# Nanobody variants against a Burkholderia DUF4352 protein

A tyrosine, offering both an aromatic ring and a hydroxyl, is the landmark of this site on a DUF4352 domain-containing protein from Burkholderia. The strands and loops around it mix greasy side chains with acidic ones.

Target sequence: MFLLRVAGTSRRVTRWFGRVADPLSKWAAIVAVFVGGGWAIYKYSVAGAQDWAINLSISSQVVQYHDKLGLLVVHIHAKNPLENEVNLDPKSDVYKLTIQQIPDGKPLGAVSDPDDPPAKGMFAKTINMMPTDGYTFLPKVDFDDATSVVVPLGSKLWVTASLTFEGDYVSASEVIAVPDKMASGDGH

Starting nanobody (VHH): DVQLVESGGGLVQAGGSLRLSCAASGFTFGDYNMYWGRQAPGKGREWVSFINKNGGSIAYASSVKGRFTISRDNAKNTLYLQMNNLKPEDTALYYCAKDSRENGKRIVSWGQGTQVTVSS

Backbone model:
């Protein structure tokens, strides 16, 4: 393979090279600054512009406890649909489950909202779902975080999962109707 | 020092099954969450599954949910991945991982991986 000897071209005419090399070197440095700066802006813009997302949903079941109480098992389904990890910091971020009873006496046409304050004298509970050392939602992974809580039989509950990250939030809410009685086991 | 050694990979026909193992040493295995990841030829790495330190919380990539099962045996310092109904798109280098925090930063430690090849 024939290779051009680059060192041979280094025998440049001395009266030329000082002047020609200086302008080209200055332009090369200017281009490198713009290319390096543009690359840094690109990386910052792409990484910063694709913040985060978590798709939340809830499923639940009630099992017999005792007396007039049921055990509500709640599953928070969380999926990170994006390519970056969502790393929750317990000092600045929130991951919680809120359960509050809906009053029976609301008039026809009244709106019930999961963000309403808890009704006075009715069941309400907030559960911290954040592990002590933080939590990481991996890209494209479906998380299932479960907890249980004792609830009144016959209650209707707002169940809300909420998560904050970097000063923004997502939430999902469901209404759960707790049976007045658990199913009879007499021969059935 | 941390060592994660994967095994159980191989060649299998589509619809077949494999069970991967990850032998862990150099740390208290039961104190750490564990992960499976994979890298297909010409693609970036992707996460496959997660299991927390006591096995009470488990997660899967949507592409493998219902087909793969992660488990751990803290007494044997071993992480497992049961892979059923394998598809050609599951062909990848499979590796286990753990994370830790150093100076407030999350650091992920990886094994060297075990090859899984699924033929059509």
């Amino acid at each position: 393979m024939f290779l051009l000897r680059v060192a041979g071209t280094s025998r440049r005419v001395t009266r030329w090279f000082g002047r020609v090399a200086d302008p080209l070197s200055k332009w090369a440095a200017i281009v490198a600054v713009f290319v390096g700066g543009g690359w840094a802006i690109y990386k910052y813009s792409v990484a910063g512009a694709q913040d985060w997302a978590i798709n939340l949903s809830i499923s639940s079941q009630v099992v017999q406890y005792h007396d007039k109480l049921g055990l509500l098992v709640v599953h928070i389904h969380a999926k990170n649909p994006l390519e970056n990890e969502v790393n929750l910091d317990p000092k600045s971020d929130v991951y919680k489950l809120t359960i509050q009873q809906i009053p029976d006496g609301k008039p026809l046409g009244a709106v019930s909202d999961p963000d309403d304050p808890p009704a006075k004298g009715m069941f309400a509970k907030t559960i911290n779902m954040m592990p002590t050392d933080g939590y990481t939602f991996l890209p494209k992974v479906d998380f299932d975080d479960a907890t249980s809580v004792v609830v009144p039989l016959g209650s209707k509950l707002w169940v809300t999962a909420s998560l904050t990250f970097e000063g923004d939030y997502v939430s999902a809410s469901e209404v759960i109707a707790v049976p007045d009685k658990m199913a009879s086991g007499d021969g059935h | 020092d941390v060592q994660l050694v994967e095994s159980g990979g191989g060649l299998v026909q589509a619809g077949g099954s494999l069970r991967l193992s990850c032998a862990a040493s150099g740390f208290t295995f039961g104190d750490y969450n564990m992960y499976w990841g994979r890298q297909a030829p010409g693609k970036g790495r992707e996460w496959v599954s997660f299991i927390n330190k006591n096995g009470g919380s488990i997660a899967y990539a949507s592409s493998v949910k219902g087909r793969f099962t992660i488990s751990r045996d803290n007494a044997k310092n071993t992480l497992y991945l049961q892979m059923n109904n394998l598809k050609p798109e599951d062909t990848a280098l499979y590796y286990c991982a753990k994370d830790s925090r150093e100076n407030g930063k999350r650091i992920v430690s990886w094994g060297q991986g075990t090859q899984v090849t699924v033929s059509s």

All structures and outcomes here are computed predictions, plausible but never checked by measurement. Numbering runs sequentially along each chain rather than by an antibody scheme.

At the start, the binder's CDR2 placed Ser57 against target Tyr135, and Phe50 and Ala59 against target Phe143. In the framework, Trp47 covered target Leu138 and Pro139, while Tyr60 paired backbones with target Asp142. Every edit below was in the binder, and each mutant was compared with its parent sequence, the best design up to that point.

## Mutant 1: Y35W

Y35W had far lower predicted affinity than the parent sequence. Tyr35 in CDR1 had rested against target Leu138, but with tryptophan the binder could not be placed reliably. The larger ring may not have fitted there.

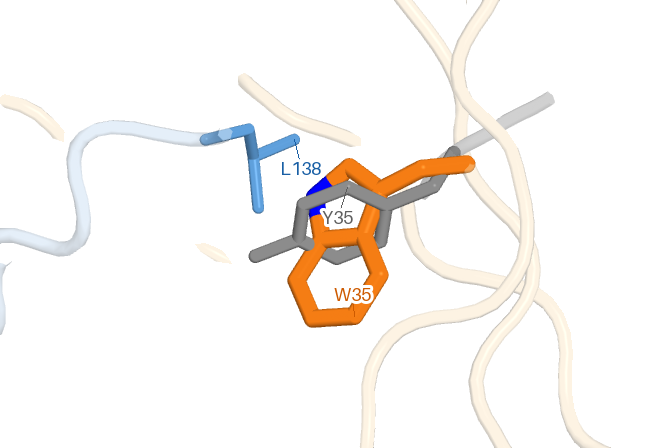
Y35W beside target Leu138, with the old side chain in gray, the new one in orange and target residues in blue. Each close-up shows one of several predicted models, with close polar atoms joined by dashes; the description keeps to bonds found in a majority of the models.

## Mutant 2: R106N

Under R106N, the modelled interface became much weaker. Arg106 in CDR3 had formed a salt bridge with target Glu85 and leaned on target Thr136. The short, neutral asparagine gave no dependable binding geometry, so this parent may have relied on those contacts.

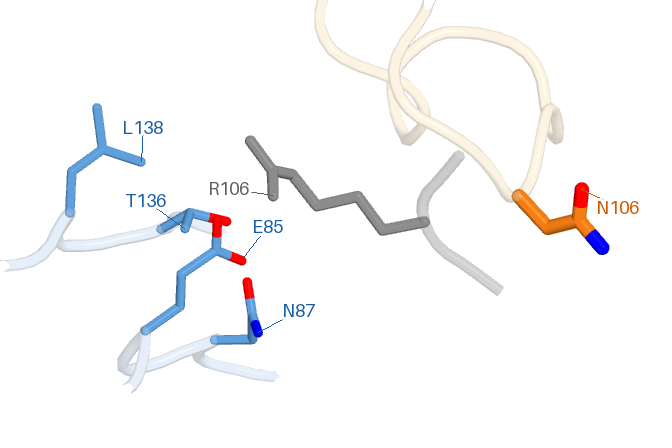
R106N laid onto the parent's pose, with target Glu85, Asn87, Thr136 and Leu138.

## Mutant 3: S57K, R101T, R106L

The S57K, R101T, R106L variant was predicted to be far less able to bind. Ser57 had hydrogen bonded to target Tyr135 and Asp145, CDR3's Arg101 to the backbone of target Asp133, and Arg106 had paired with target Glu85. No convincing complex emerged, and the damage could not be assigned to one edit.

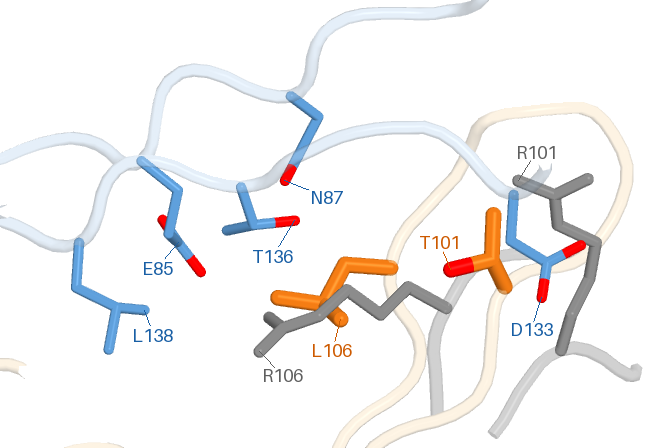
R101T and R106L near target Glu85, Asn87, Asp133 and Thr136.

## Mutant 4: S57G

S57G seemed to hurt predicted binding badly, leaving the binder's placement uncertain. Glycine lacks the hydroxyl that reached target Tyr135 and Asp145, which suggested that a polar contact here mattered.

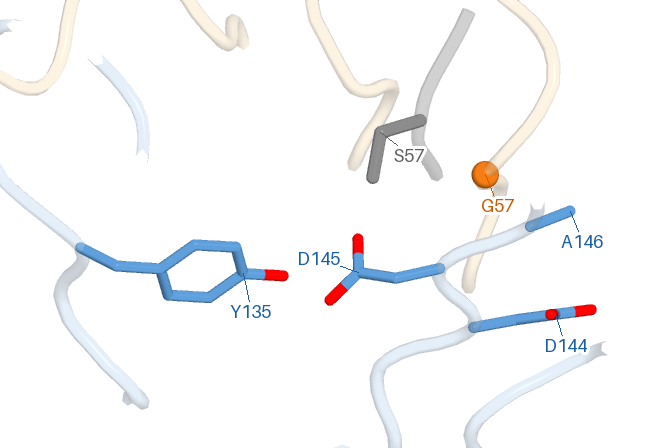
S57G with target Tyr135, Asp144, Asp145 and Ala146.

## Mutant 5: S57Y

With S57Y, computed affinity was far lower, and the starting design remained the parent sequence. There was no trustworthy pose to inspect. Tyrosine has a hydroxyl, but its bulky, rigid ring probably could not reproduce serine's bonds to target Tyr135 and Asp145.

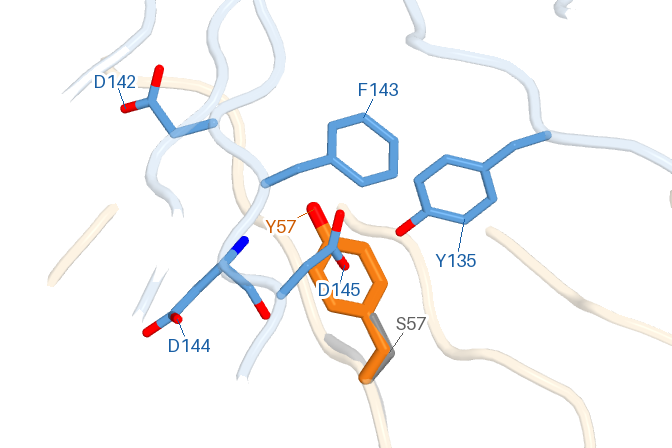
S57Y overlaid on the parent's pose, near target Tyr135, Phe143 and Asp145.

## Mutant 6: V108Y

Under V108Y, the predicted interface became much stronger, and the edit was carried forward. Val108 in CDR3 had made no lasting contact, whereas tyrosine grazed target Glu85, Thr136 and Leu138. Binder Arg106 exchanged its salt bridge for hydrogen bonds to target Thr136 and the backbone of target Gly134.

Such light contact hardly explained so large a gain. The ring may have helped settle CDR3 against the target.

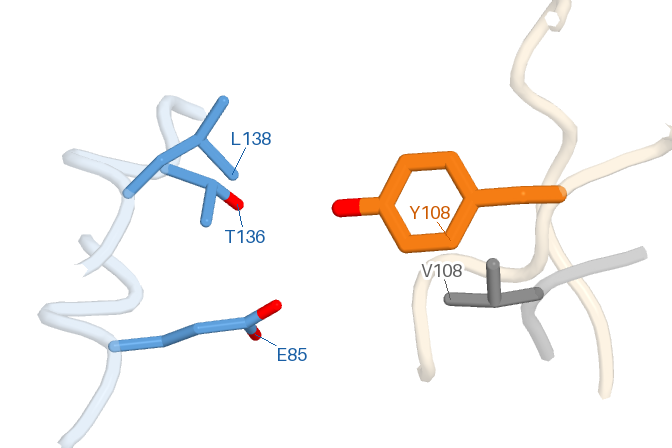
V108Y facing target Glu85, Thr136 and Leu138.

## Mutant 7: G56K, R106H

The G56K, R106H variant was expected to bind less well. Gly56 in CDR2 had shared a backbone hydrogen bond with target Ala146, which lysine did not keep. His106 still bonded to target Thr136 and lay against it and Asn87, but lost target Gly134.

The binder shifted, linking its Lys53 to target Asp133 and its Arg101 to target Thr136. Meanwhile, Ser57 let go of target Asp145 and Ile58 of the target's Asp144 backbone. Loosening CDR2 plausibly outweighed the gains, though either edit could have caused it.

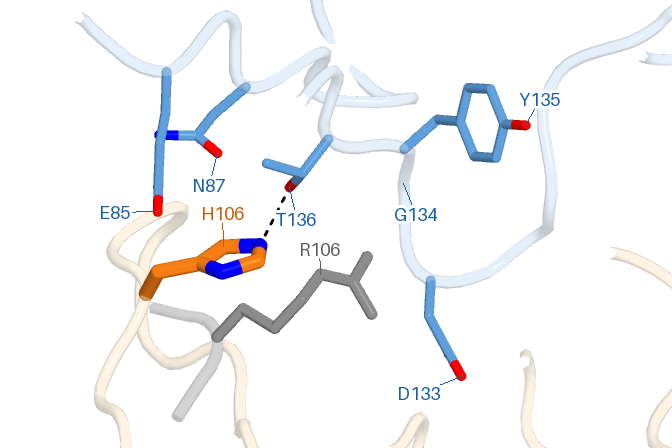
R106H among target Asn87, Gly134, Tyr135 and Thr136.

## Mutant 8: F50P, R106Y

In the model, F50P with R106Y seemed to harm binding severely, and no clear binding mode remained. Phe50 had nestled against target Tyr135 and Phe143, while Arg106 had bonded to target Gly134 and Thr136. Proline removes the aromatic ring and generally suits strands poorly, but its effect was not separated from the tyrosine's.

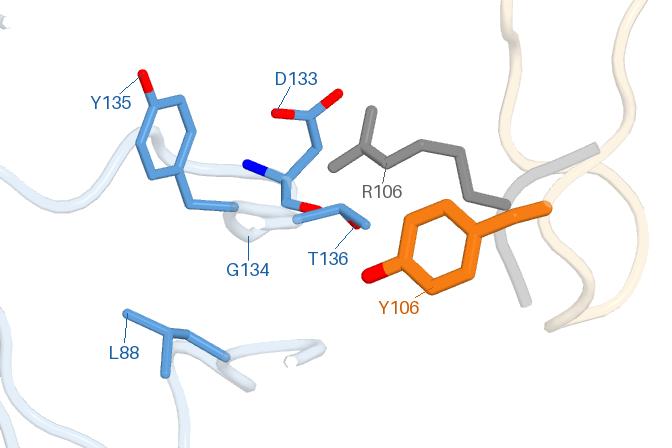
R106Y placed on the parent's pose, near target Asp133, Gly134, Tyr135 and Thr136.

## Mutant 9: Y35M, S57R, R106K

Together, Y35M, S57R and R106K gave higher predicted affinity, and all three entered the parent sequence. Where Ser57 had only hydrogen bonded to target Asp145, arginine formed a salt bridge with it, lay along target Pro131 and Tyr135, and reached the backbone of target Met129. A long chain with a positive tip suits an acid beside an aromatic ring.

Met35 merely brushed target Leu138, while Lys106 kept a bond to target Thr136 and rested on it and Asn87. Elsewhere, binder Phe50, Lys53 and Arg101 picked up target Leu138, Asp133 and Asn87 respectively, and binder Ile58 lost its backbone bond. This mutant alone could not show which edit helped.

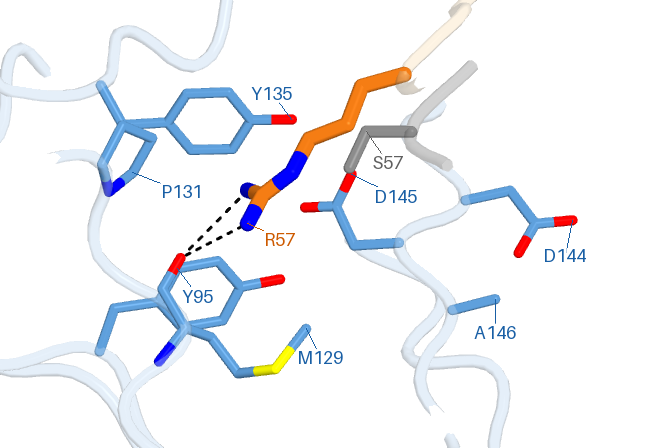
S57R with target Met129, Pro131, Tyr135 and Asp145.

## Mutant 10: R57S, D99G

Under R57S and D99G, the computed interface became far weaker, with no reliable placement. Arg57's network across target Met129, Pro131, Tyr135 and Asp145 was removed. Asp99 in CDR3 had no persistent target contact, although glycine there might have loosened the loop.

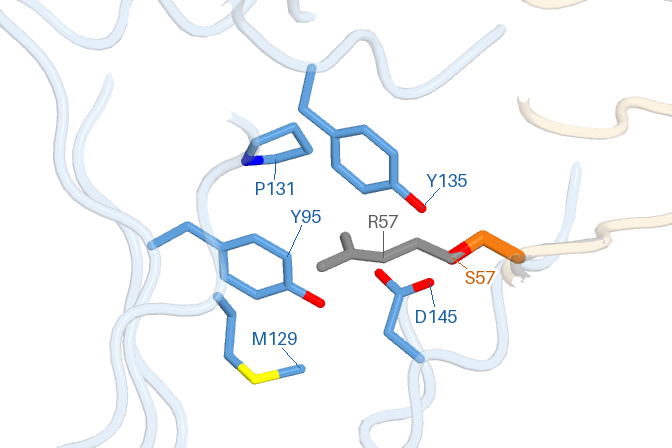
R57S superimposed on the parent's pose, near target Met129, Pro131, Tyr135 and Asp145.

## Mutant 11: R57S

R57S alone was predicted to leave the binder far less able to bind, again without a credible complex. This isolated Arg57 as important, presumably because serine could not span from target Asp145 to Met129. Serine had served in earlier parents, so its cost apparently depended on the residues at binder positions 35 and 106.

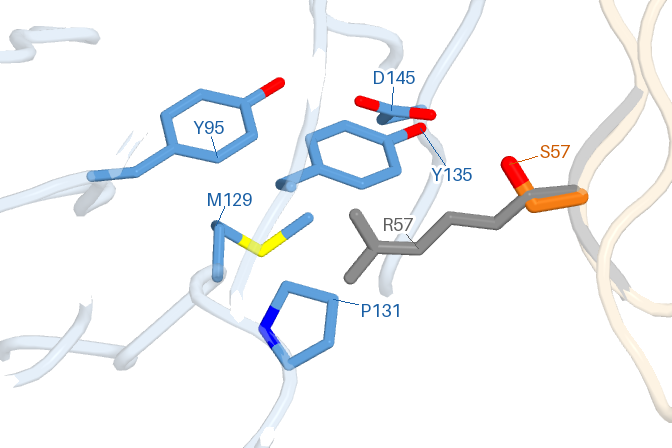
R57S laid onto the parent's pose, with target Tyr95, Met129, Tyr135 and Asp145.

## Mutant 12: K53L, Y108H

K53L with Y108H seemed to hurt modelled binding greatly. Leucine could not keep the salt bridge from CDR2's Lys53 to target Asp133, whereas His108 preserved tyrosine's hydrogen bond and packing with target Glu85. Binder Met35 settled onto target Leu138, but Arg101 lost its bonds to target Asn87 and Asp133. The polar losses may explain the drop, though neither edit was tested alone.

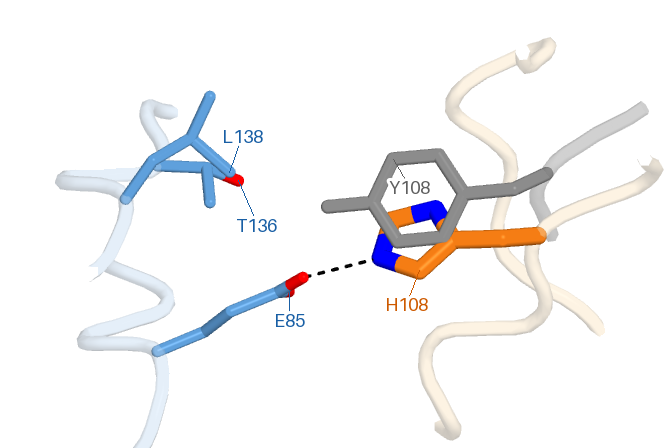
Y108H beside target Glu85, Thr136 and Leu138.

## Mutant 13: Y108R

Y108R had lower predicted affinity than the parent sequence. Tyr108 had both pressed against and hydrogen bonded to target Glu85, and arginine replaced that with a salt bridge. Charge pairing apparently did not repay the loss of the ring's fit, perhaps because water competes well for charged groups.

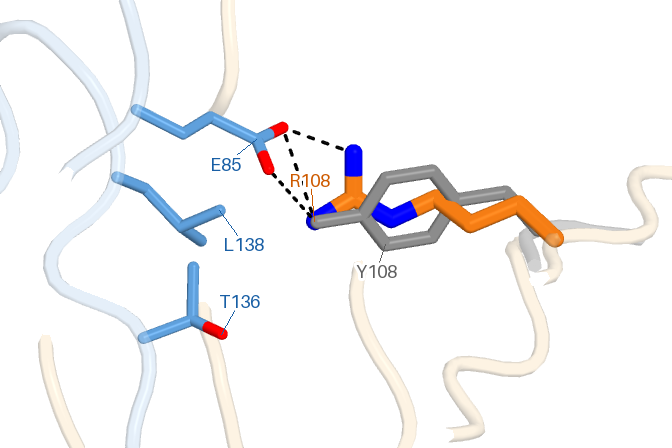
Y108R beside target Glu85, Thr136 and Leu138.

## Mutant 14: R101Y, K106P

Under R101Y and K106P, the modelled interface became stronger, and both edits were kept. Arg101 had bonded to target Asn87 and the backbones of target Leu88 and Asp133. Tyrosine instead lay across target Asp133, Gly134 and Tyr135, bonding to both backbone and side chain of target Thr136.

Pro106 stayed against target Asn87 but gave up Thr136, and binder Lys53 lost its salt bridge. A flat ring can fit closely over glycine, and proline may have stiffened CDR3, but the credit belonged to the pair.

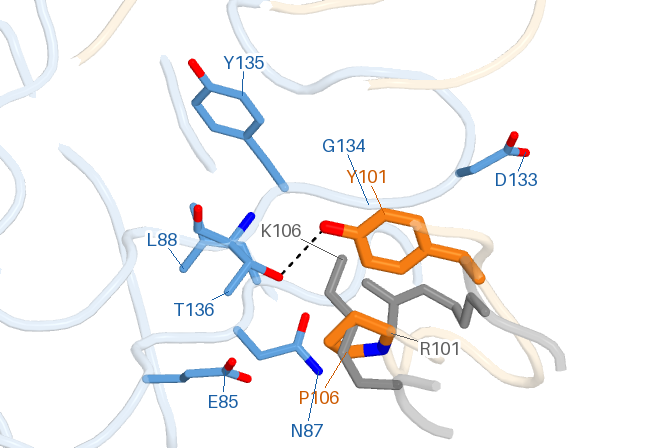
R101Y and K106P with target Asn87, Asp133, Gly134, Tyr135 and Thr136.

## Mutant 15: R57T, N103R

The R57T, N103R variant was expected to bind far less well. Threonine only skimmed target Phe143 and Asp144, abandoning arginine's hold on target Met129, Tyr135 and Asp145. In CDR3, Asn103 had lightly touched target Asp89, and Arg103 found no stable partner.

The binder moved, bringing Met35 onto target Leu138 but pulling Phe50 and Tyr101 off target Tyr135. This fitted a need for reach at position 57, although N103R may have contributed.

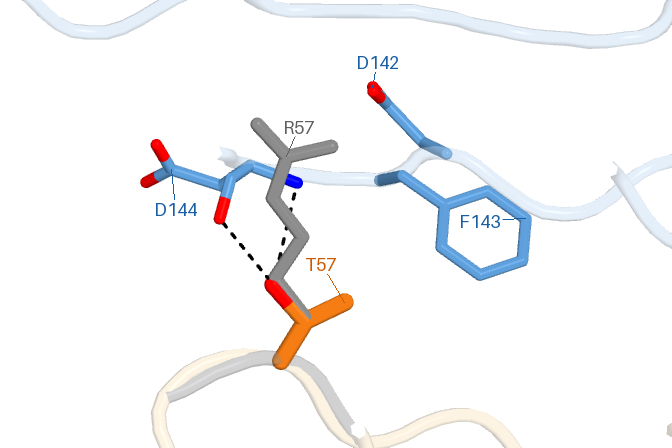
R57T with the old binder laid onto the new pose, near target Asp142, Phe143 and Asp144.

## Mutant 16: Y101S, K105N

Y101S with K105N seemed to damage predicted binding heavily. Serine retained only a glancing contact with target Asp133, and Asn105 in CDR3 lost lysine's faint touch on target Asn87.

As the binder repositioned, its Phe50 left target Tyr135 and its Arg57 lost the bond to target Met129. New contacts from binder Met35, Ser62 and Asn103 did not compensate. Losing the ring was a likely cause, but it was not isolated.

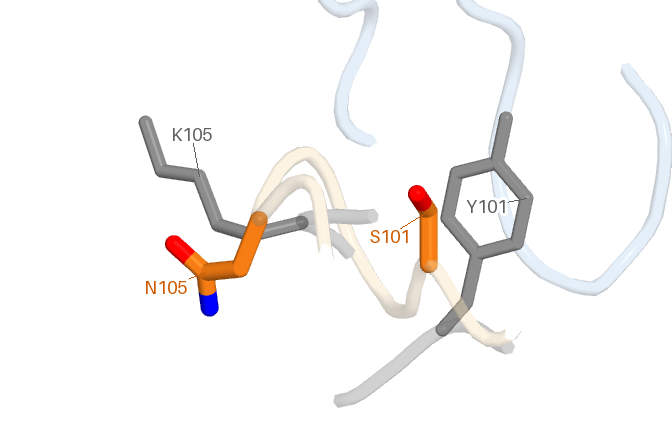
Y101S and K105N with the old binder laid onto the new pose, where no target residue was near enough to draw.

## Mutant 17: M35F, Y101F

M35F with Y101F gave similar computed affinity, so the parent sequence stood. Phe35 sat more firmly on target Leu138 than methionine had, while binder Phe50 lost that contact. Phe101 still covered target Asp133 and Gly134 but lost target Tyr135 and the bonds to Thr136, and binder Lys53 regained its salt bridge to target Asp133. Either the hydroxyl mattered little or the gains offset its loss.

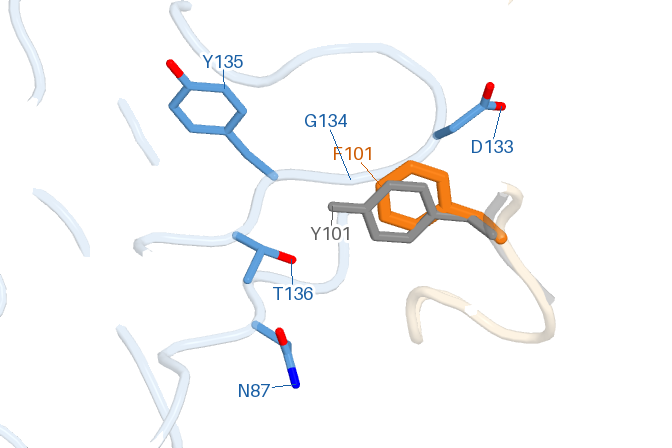
Y101F near target Asp133, Gly134, Tyr135 and Thr136.

## What this target wants from a binder

Mutant 14 was the best of the series, predicted to bind far better than the start. It differed from it by Y35M, S57R, R101Y, R106P and V108Y.

Final sequence: DVQLVESGGGLVQAGGSLRLSCAASGFTFGDYNMMWGRQAPGKGREWVSFINKNGGRIAYASSVKGRFTISRDNAKNTLYLQMNNLKPEDTALYYCAKDSYENGKPIYSWGQGTQVTVSS

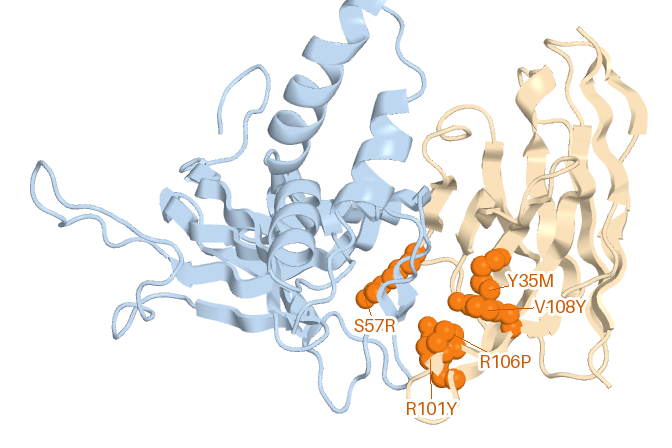
The final complex, with the target in pale blue, the binder in pale orange and side chains that differ from the start as orange spheres.

The predictions favored surrounding target Tyr135 with binder Phe50, Arg57 and an aromatic ring at 101. Single edits best supported arginine at 57, spanning target Asp145 and Met129, and tyrosine at 108, against target Glu85. Support for the ring at 101 came only from paired edits. Beneath these, binder Trp47, Phe50 and Ala59 covered target Leu138 and Phe143, while binder Tyr60 and Ser62 held target Asp142.

Binder position 106 needed no positive charge once Tyr101 was present, with proline resting on target Asn87, although asparagine fared badly in the starting design. Position 35 accommodated tyrosine, methionine or phenylalanine in their respective backgrounds. The predictions argued against tryptophan at 35, shortening Arg57, giving up the rings at 50 or 101, and trading Tyr108 for a salt bridge.